Scientist: The target is a DUF7848 domain-containing protein from Actinomycetes: MMRAVIGHVPHKITVHPATVTYGAACLGCTWRIKGKRSAEVVHDACVEHGLASRNGHVQFCTRAQGISYVLRQAPGTREWPRPPKIQVPLADSDRDGLGTTFRDPLATDAAVDEPTHEIVVHQQTVMYGADCLSCTWKAEREEAPERVQDACMAHTGRDMHELFRTVTEGLAYVLPKDRDAPKRTPDTQTSRGRRRRGSLRKRA

The starting nanobody, numbered sequentially along its chain, is: QVQLVESGGGLVQAEGSLRLSCLVSGDVLRPMFSGWYRQAPGKQREFVARIFIFGSTSYADSVRGRFTISKDNSKKTLYLQMGSLQPEDTAVYYCRLGGLRSYWGQGTQVTVSS

In silico complex, binder last:
Amino acid sequence: MMRAVIGHVPHKITVHPATVTYGAACLGCTWRIKGKRSAEVVHDACVEHGLASRNGHVQFCTRAQGISYVLRQAPGTREWPRPPKIQVPLADSDRDGLGTTFRDPLATDAAVDEPTHEIVVHQQTVMYGADCLSCTWKAEREEAPERVQDACMAHTGRDMHELFRTVTEGLAYVLPKDRDAPKRTPDTQTSRGRRRRGSLRKRA
Amino acid sequence: QVQLVESGGGLVQAEGSLRLSCLVSGDVLRPMFSGWYRQAPGKQREFVARIFIFGSTSYADSVRGRFTISKDNSKKTLYLQMGSLQPEDTAVYYCRLGGLRSYWGQGTQVTVSS
Repeated sequence: MMRAVIGHVPHKITVHPATVTYGAACLGCTWRIKGKRSAEVVHDACVEHGLASRNGHVQFCTRAQGISYVLRQAPGTREWPRPPKIQVPLADSDRDGLGTTFRDPLATDAAVDEPTHEIVVHQQTVMYGADCLSCTWKAEREEAPERVQDACMAHTGRDMHELFRTVTEGLAYVLPKDRDAPKRTPDTQTSRGRRRRGSLRKRA
Repeated sequence: QVQLVESGGGLVQAEGSLRLSCLVSGDVLRPMFSGWYRQAPGKQREFVARIFIFGSTSYADSVRGRFTISKDNSKKTLYLQMGSLQPEDTAVYYCRLGGLRSYWGQGTQVTVSS
């Protein structure tokens, strides 16, 4: 969450977490996935696509997007108004309900081997953007998210438009883990939690 | 070998319209974005319009509402529809594919007479 003072009035911007969705597009063909509530689901799908393609479809553009809102502090007070009500669109078919966590069939999880591949984002390609939902204004795409957030808050200060579609996009690769480095022991996610889905075995 | 070839430039009267095309040839991955830039004499090259791989578009303030970017993936062609042209739009227009690498075209001259 980021704050600014616009015209002597404090502003803050935040993304509505239930509106965040993830997607990806293959750079070698027309394959894509969108509207997923879990970045891990998208990343696993990219790995699976790469393994199934066999011919180097291991490069992707990934996307995260959501609805962000700006709040203005009321004059003469330190209180913030209530967040605006936002209708949250249903996620795509990888989930059975809005805002719920869905996992692939538990049998798949129980049978998961250690991952053989991982997805790596090229951080130097990551760009941030925002579109006003009340007019045609768009922030310039930026490498620094703070610049986009500041632009949104400034737009609210000028035009009193409070809702934005914010987006993050970047390039990513699927890489074999054996190729990159020695595997770390089972605490790769730390002993408190394992983060990585198992290998994208050739469909079994 | 990637090549970008712009076409559709020329001389047009103020308030006229022009459509630029950029044909992409060679074996290139889909770009993160594709766009148009322009450079007037004595000025730095400036952003005009971009279309991103997921379909979102952005425009420089000076052209918003007058210019429309689009693409046809089957023809490997990027377009810029320019309407309500003004003498200030006179420049060499370049297409660009962006991502890990940038590829630039050679440019096409657009001249808008008053």

The structures and outcomes here are model-based predictions, untested by experiment.

Would F52->S + T57->S help or hurt the interaction with the target?

Colleague: Hurt it badly, by prediction. In the binder's CDR2, F52 packs against target R141, and T57's backbone hydrogen-bonds to target K138. The mutant has no reliable placement. Serine can still offer that backbone bond but cannot replace a ring's surface, though the two effects aren't separated here.

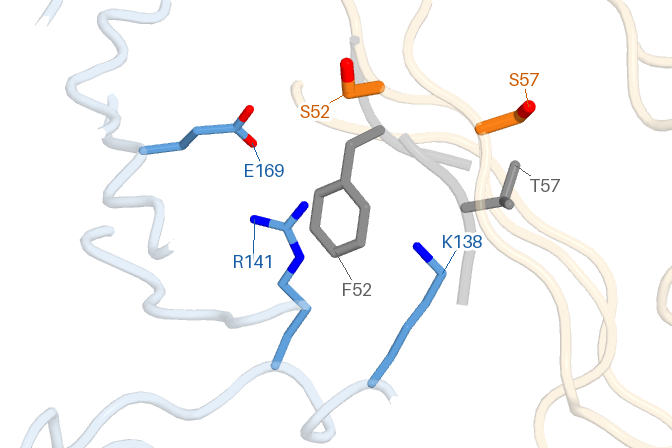
F52->S + T57->S near target K138, R141 and E169, with old side chains gray, new ones orange and target residues blue. Throughout, dashed lines are the polar contacts of just the one model drawn; the discussion ignores those that don't recur across predictions.

Scientist: Would V28->I + P31->G + L100->F tighten or loosen the grip?

Colleague: Loosen it greatly, the model predicts, leaving no clear binding mode. V28 and P31 in CDR1 make no steady contact, while L100 in CDR3 rests on target H122, T125 and L171. A ring might fit poorly there, but any of the three could be responsible.

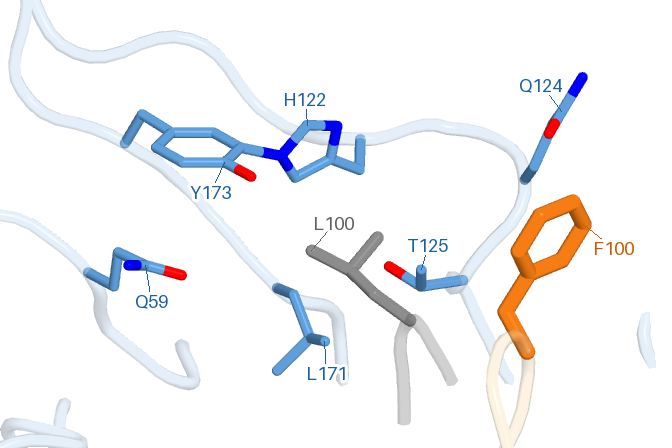
L100->F laid onto the parent's pose, near target H122, T125 and L171.

Scientist: Would R30->N + I53->V disrupt binding?

Colleague: Yes, predicted binding is severely disrupted. Binder R30 hydrogen-bonds to the backbone of target C26, L27 and C29, and I53 packs against target A25 and C61. Both replacements are shorter, which may cost contact, and the mutant finds no convincing position.

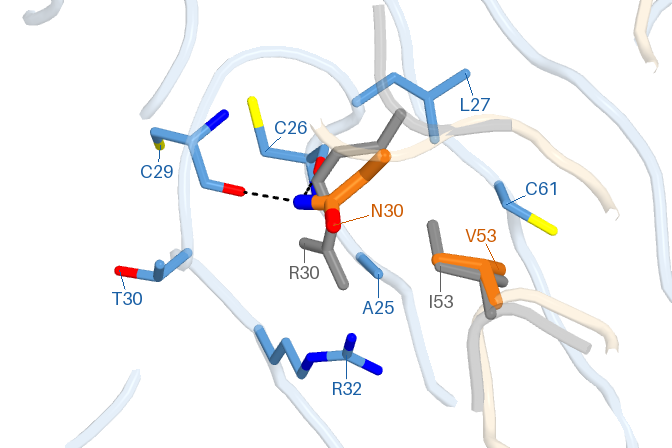
R30->N + I53->V near target A25, C26, L27, C29 and C61.

Scientist: Compared with the parent, does S58->E + L100->F improve binding?

Colleague: No, predicted binding declines, and the nanobody sits differently. Its S58 only grazes target K138, whereas E58 hydrogen-bonds to target Q59. F100 leaves leucine's patch for target G23, A24, R32, K34 and R63. With the whole pose shifted, neither substitution can be judged alone.

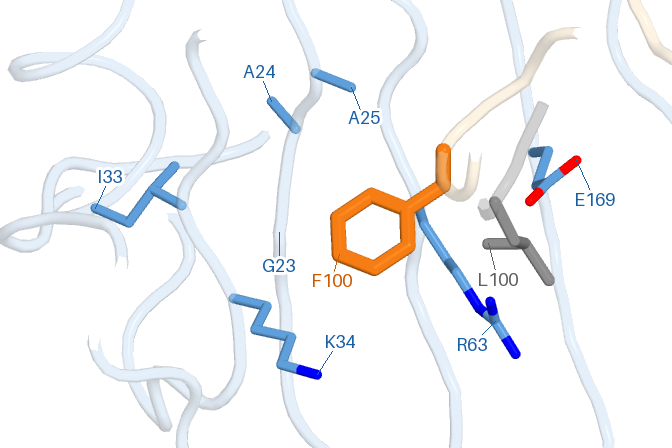
L100->F, with the old binder laid onto the new pose, near target G23, A24, K34 and R63.

Scientist: Were the binder to carry R30->P + M32->R + S56->D, how would it fare?

Colleague: Likely worse than the parent. P30 touches target L27 and G28 but loses arginine's hydrogen bonds. M32 packs against target M127, E169 and L171; arginine there keeps L171 and bonds to the backbone of T125 and E169, but loses M127. D56 trades serine's hydrogen bond to target R141 for salt bridges with R63 and R141, close to the like-charged E169. The new polar contacts apparently don't cover the losses.

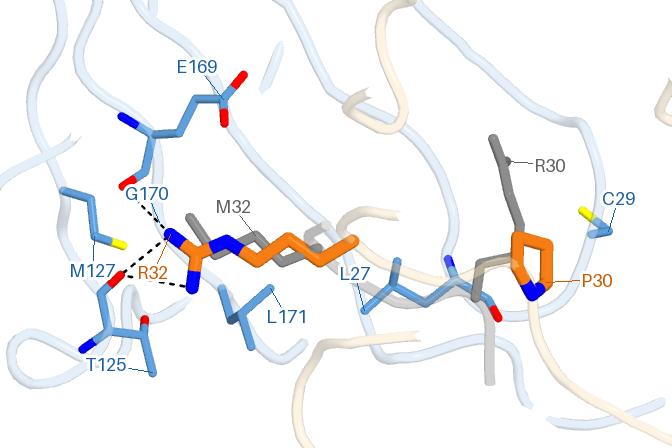
M32->R and R30->P near target L27, T125, M127, E169 and L171.

Scientist: Claim: R30->N + P31->G + I53->V and the parent bind about equally. True or false?

Colleague: False; the mutant is predicted to bind better and becomes the parent. N30 keeps only the backbone bond to target L27, which G31 brushes. V53 retains target C61 and gains a backbone bond to target R32. Binder L29 now also pairs with L27's backbone, and M32 reaches target T125. The same mutant without P31->G does very poorly, so glycine matters in this combination, perhaps by freeing CDR1 to settle.

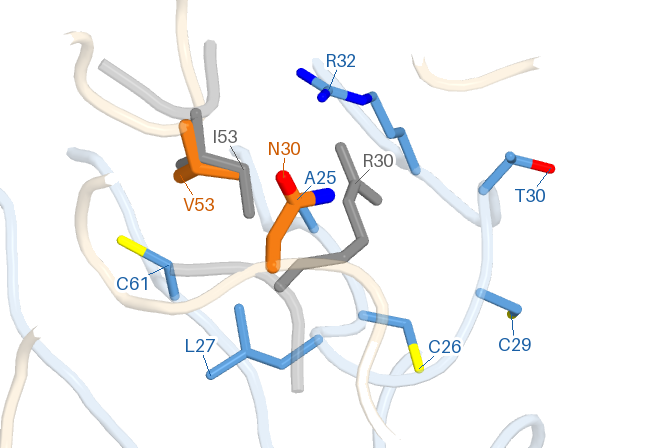
R30->N and I53->V near target L27, C29, R32 and C61.

Scientist: Would M32->I + F52->E + F54->I help or hurt?

Colleague: Hurt, with a large predicted drop and no dependable pose. Three packing residues change together: M32, then F52 on target M127 and R141, and F54 on target A24, A25, C61, R63 and E169. The replacements probably cannot cover the same surface.

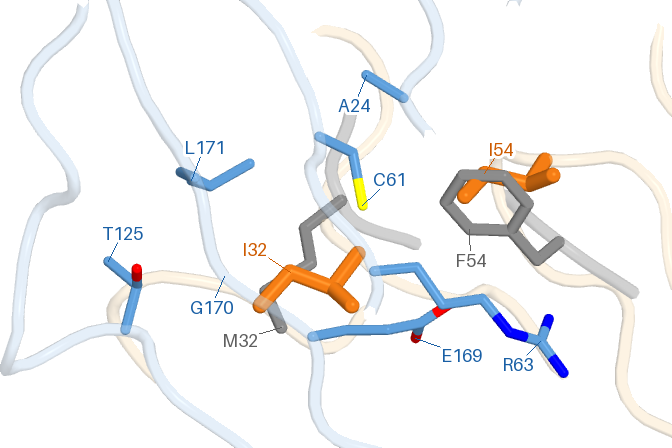
F54->I and M32->I near target A24, C61, R63, E169 and L171.

Scientist: Would V28->I + M32->A tighten or loosen the grip?

Colleague: Loosen it, in the model. I28 only skims target L27 and Q59, adding little over valine. A32 keeps target L171 but loses T125, M127 and E169, and although binder L100 picks up L171, methionine's lost reach seems the likelier cause.

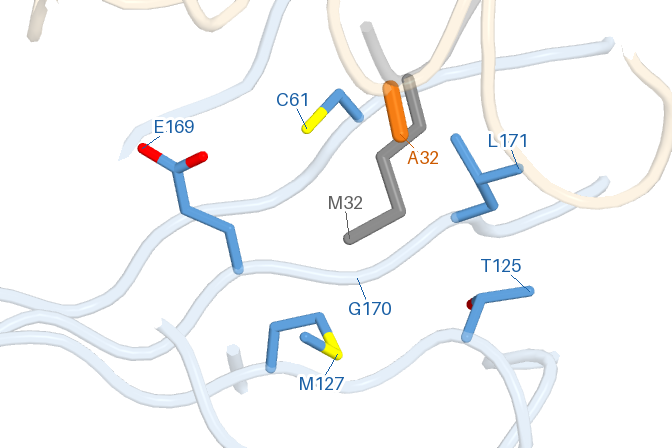
M32->A near target T125, M127, E169 and L171.

Scientist: Would L29->I disrupt binding?

Colleague: No, it enhances predicted binding and is carried forward. Like leucine, I29 bonds to the backbone of target L27 and packs against G28 and C29. The visible gain is next door, where binder V28 now packs against L27. Isoleucine's branching near the backbone may favor an extended shape for this stretch.

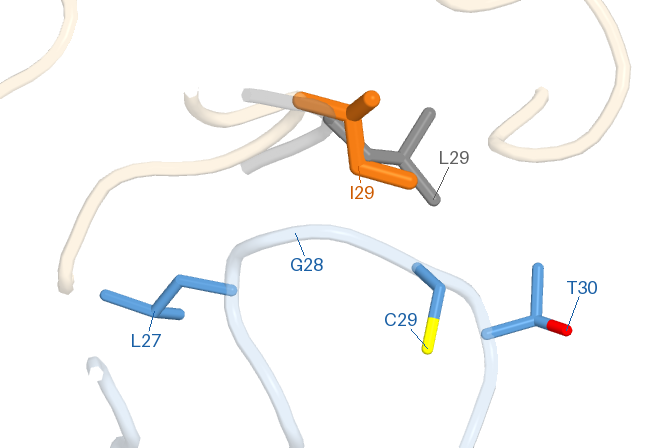
L29->I near target L27, G28 and C29.

Scientist: Does F54->Y improve on the parent?

Colleague: No, predicted binding declines steeply, and no placement is trustworthy. Tyrosine adds only a hydroxyl, so the site around target A24, A25, C61 and R63 may lack room or a hydrogen-bond partner for it.

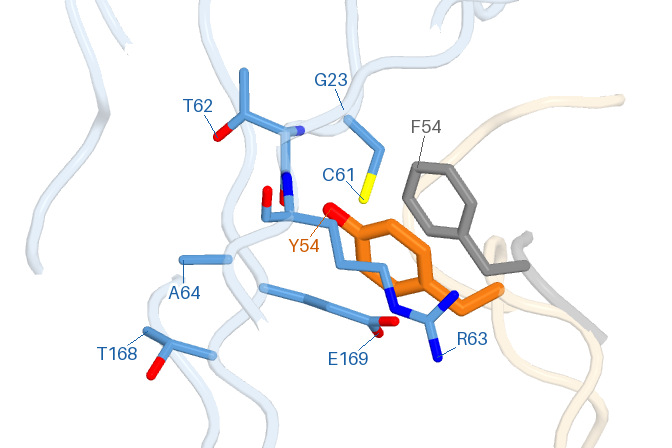
F54->Y laid onto the parent's pose, near target C61, R63 and E169.

Scientist: How would F54->Q + G99->E fare?

Colleague: Likely far worse, with no well-defined complex. Glutamine puts a polar amide where the ring packs. Glutamate adds bulk and charge in CDR3, where G99 lies lightly against target T125 and L171. Either could be costly.

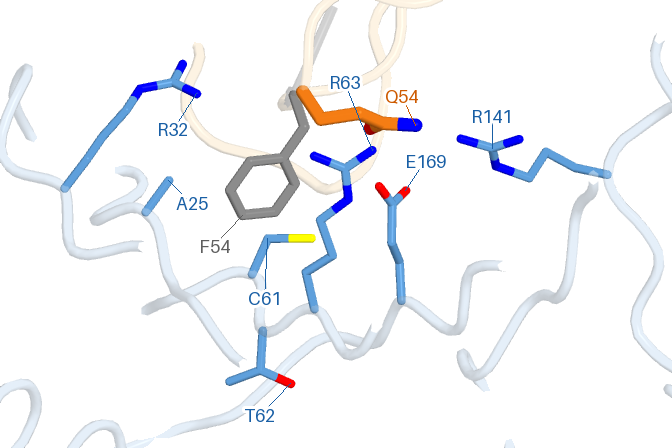
F54->Q laid onto the parent's pose, near target A25, C61, R63 and E169.

Scientist: Claim: F54->I and the parent bind about equally. True or false?

Colleague: False; it is predicted to bind far worse, without a credible pose. Isoleucine is hydrophobic too, so that property alone seems insufficient. Together with tyrosine, this suggests the site around target C61 and R63 wants a flat, wholly nonpolar ring.

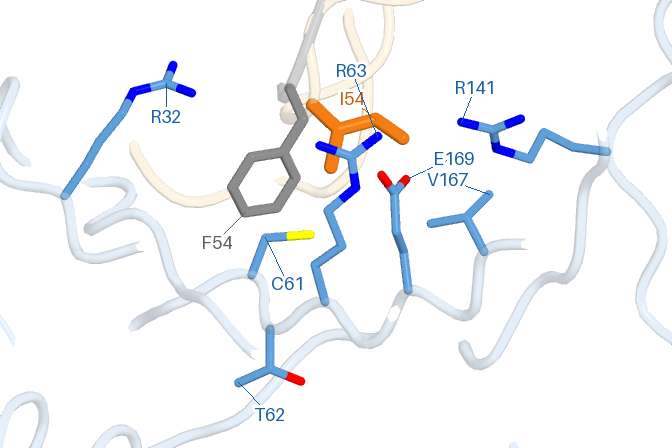
F54->I laid onto the parent's pose, near target C61, R63 and E169.

Scientist: Would V28->Y + G31->I + M32->Q help or hurt?

Colleague: Hurt, the prediction says. Y28 swaps packing on target L27 for a backbone bond to Q59, and I31 just brushes target L27 and L171. Q32 bonds to the backbone of target T125 but gives up M127, E169 and G170. Binder N30 gains bonds to target Q59 and Y173, yet I29 loses its hold on target L27, G28 and C29. CDR1 seems to be displaced from a better arrangement.

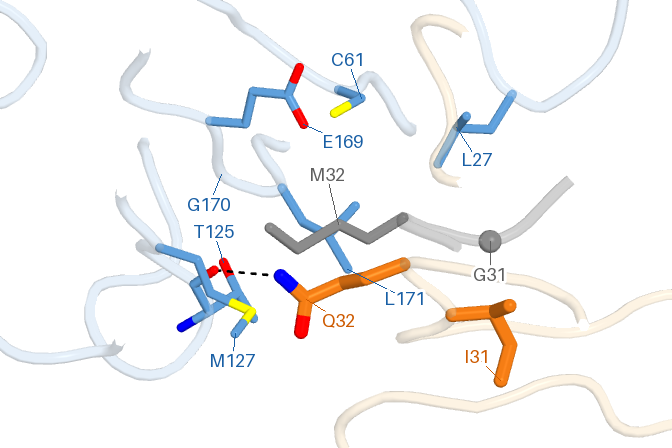
M32->Q and G31->I near target L27, T125, M127 and L171.

Scientist: Would L100->Y tighten or loosen the grip?

Colleague: Likely neither, so the parent stays. Tyrosine keeps leucine's packing against target H122 and T125 and drops Q124. A ring can apparently be accommodated here, without benefit.

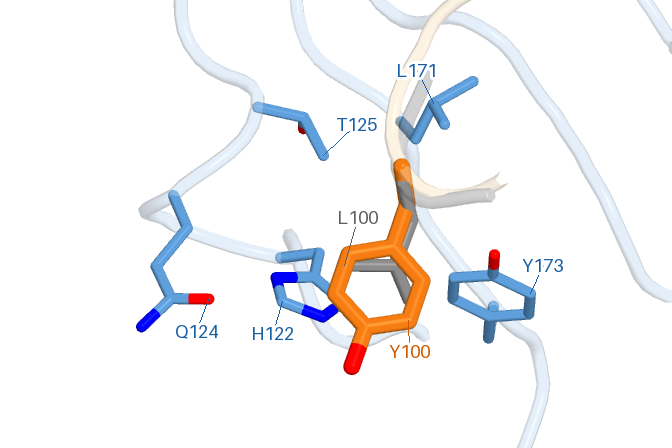
L100->Y near target H122, Q124 and T125.

Scientist: Would I29->E + M32->H + F54->Y disrupt binding?

Colleague: Yes, severely in the model, which finds no convincing pose. F54->Y does that alone, so we learn little about placing a charge against target G28 and C29, or histidine against M127 and L171.

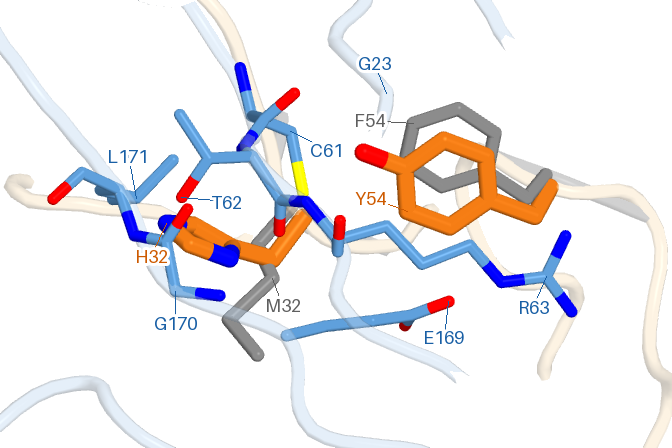
F54->Y and M32->H laid onto the parent's pose, near target C61, R63, E169 and L171.

Scientist: Does V28->I + S58->E improve on the parent?

Colleague: Yes, predicted binding improves, making this the parent. I28 packs against target L27 as valine does. Where S58 only grazes target E140, E58 packs against E140 and R141 and hydrogen-bonds to R141's backbone. That reach may outweigh the nearby like charge and binder F54's lost contact with target E169, though I28 could contribute too.

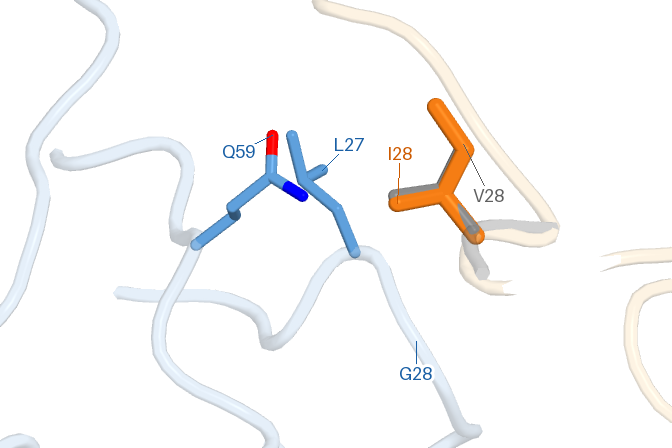
V28->I near target L27, G28 and Q59.

Scientist: How would G99->T + L100->F fare?

Colleague: Likely much worse, with no reliable placement. Threonine may crowd target T125 and L171, or resist a backbone shape that glycine allows. Phenylalanine replaces leucine against target H122, Q124 and T125. Since tyrosine is tolerated there, G99->T is suspect, but every mutant containing L100->F also does poorly.

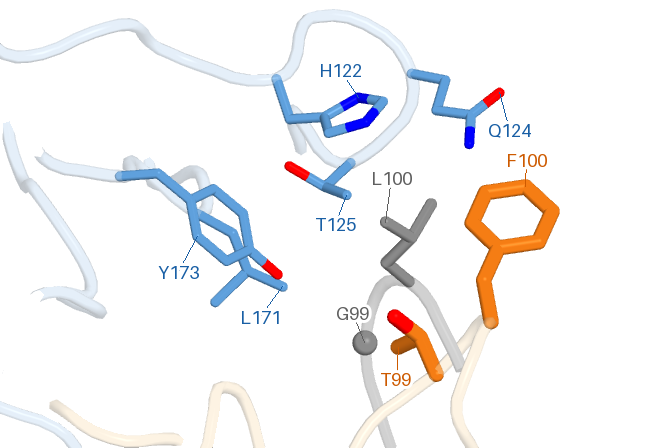
L100->F and G99->T laid onto the parent's pose, near target H122, Q124, T125 and L171.

Scientist: Claim: E58->N and the parent bind about equally. True or false?

Colleague: False; the mutant is predicted to bind worse. Asparagine removes the like charge beside target E140, and binder F54 regains target E169. But N58 makes only glancing contact with target A139 and R141, losing the packing and hydrogen bond. Glutamate's reach appears to be worth the repulsion.

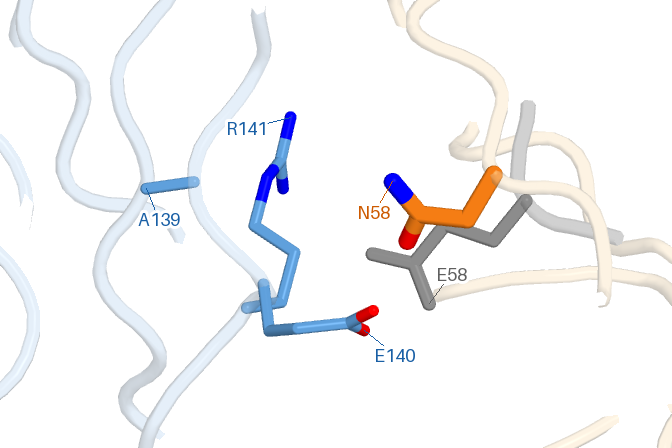
E58->N near target A139, E140 and R141.

Scientist: Which design is best overall?

Colleague: The one carrying V28->I + L29->I + R30->N + P31->G + I53->V + S58->E. It has a confidently modelled interface and is predicted to bind far better than the start. Its sequence is: QVQLVESGGGLVQAEGSLRLSCLVSGDIINGMFSGWYRQAPGKQREFVARIFVFGSTEYADSVRGRFTISKDNSKKTLYLQMGSLQPEDTAVYYCRLGGLRSYWGQGTQVTVSS

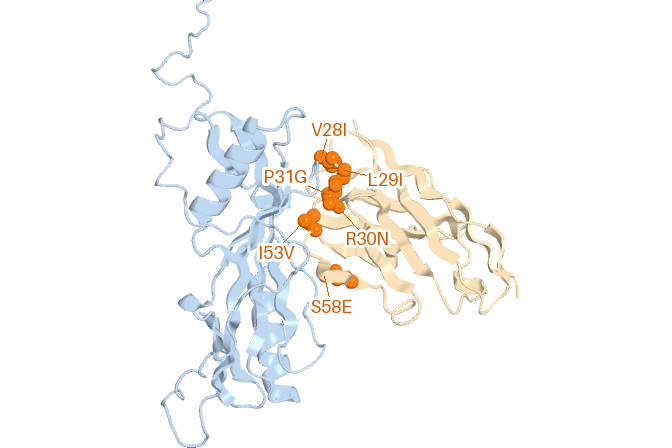
The final complex, with the target pale blue, the binder pale orange and side chains that differ from the start as orange spheres.

Scientist: What does this target want from a binder?

Colleague: In CDR1, the predictions favor backbone pairing with target L27 through I29 and N30, supported by I28 and a flexible G31. They also favor methionine's long, nonpolar side chain at 32, spanning target T125, M127, E169 and L171, though it is only ever replaced alongside other residues.

In CDR2, the clearest preference is F54 against target A24, A25, C61 and R63, with V53 beside it on C61. Binder F52, T57 and E58 hold the target loop from K138 to R141, where glutamate does better than the shorter asparagine. In CDR3, leucine or tyrosine at 100 serves against target H122 and T125.

The predictions argue most directly against replacing F54, even with tyrosine, and against E58->N. Combinations that remove F52, replace M32, enlarge G99 or introduce F100 also fare poorly, with the individual blame less certain.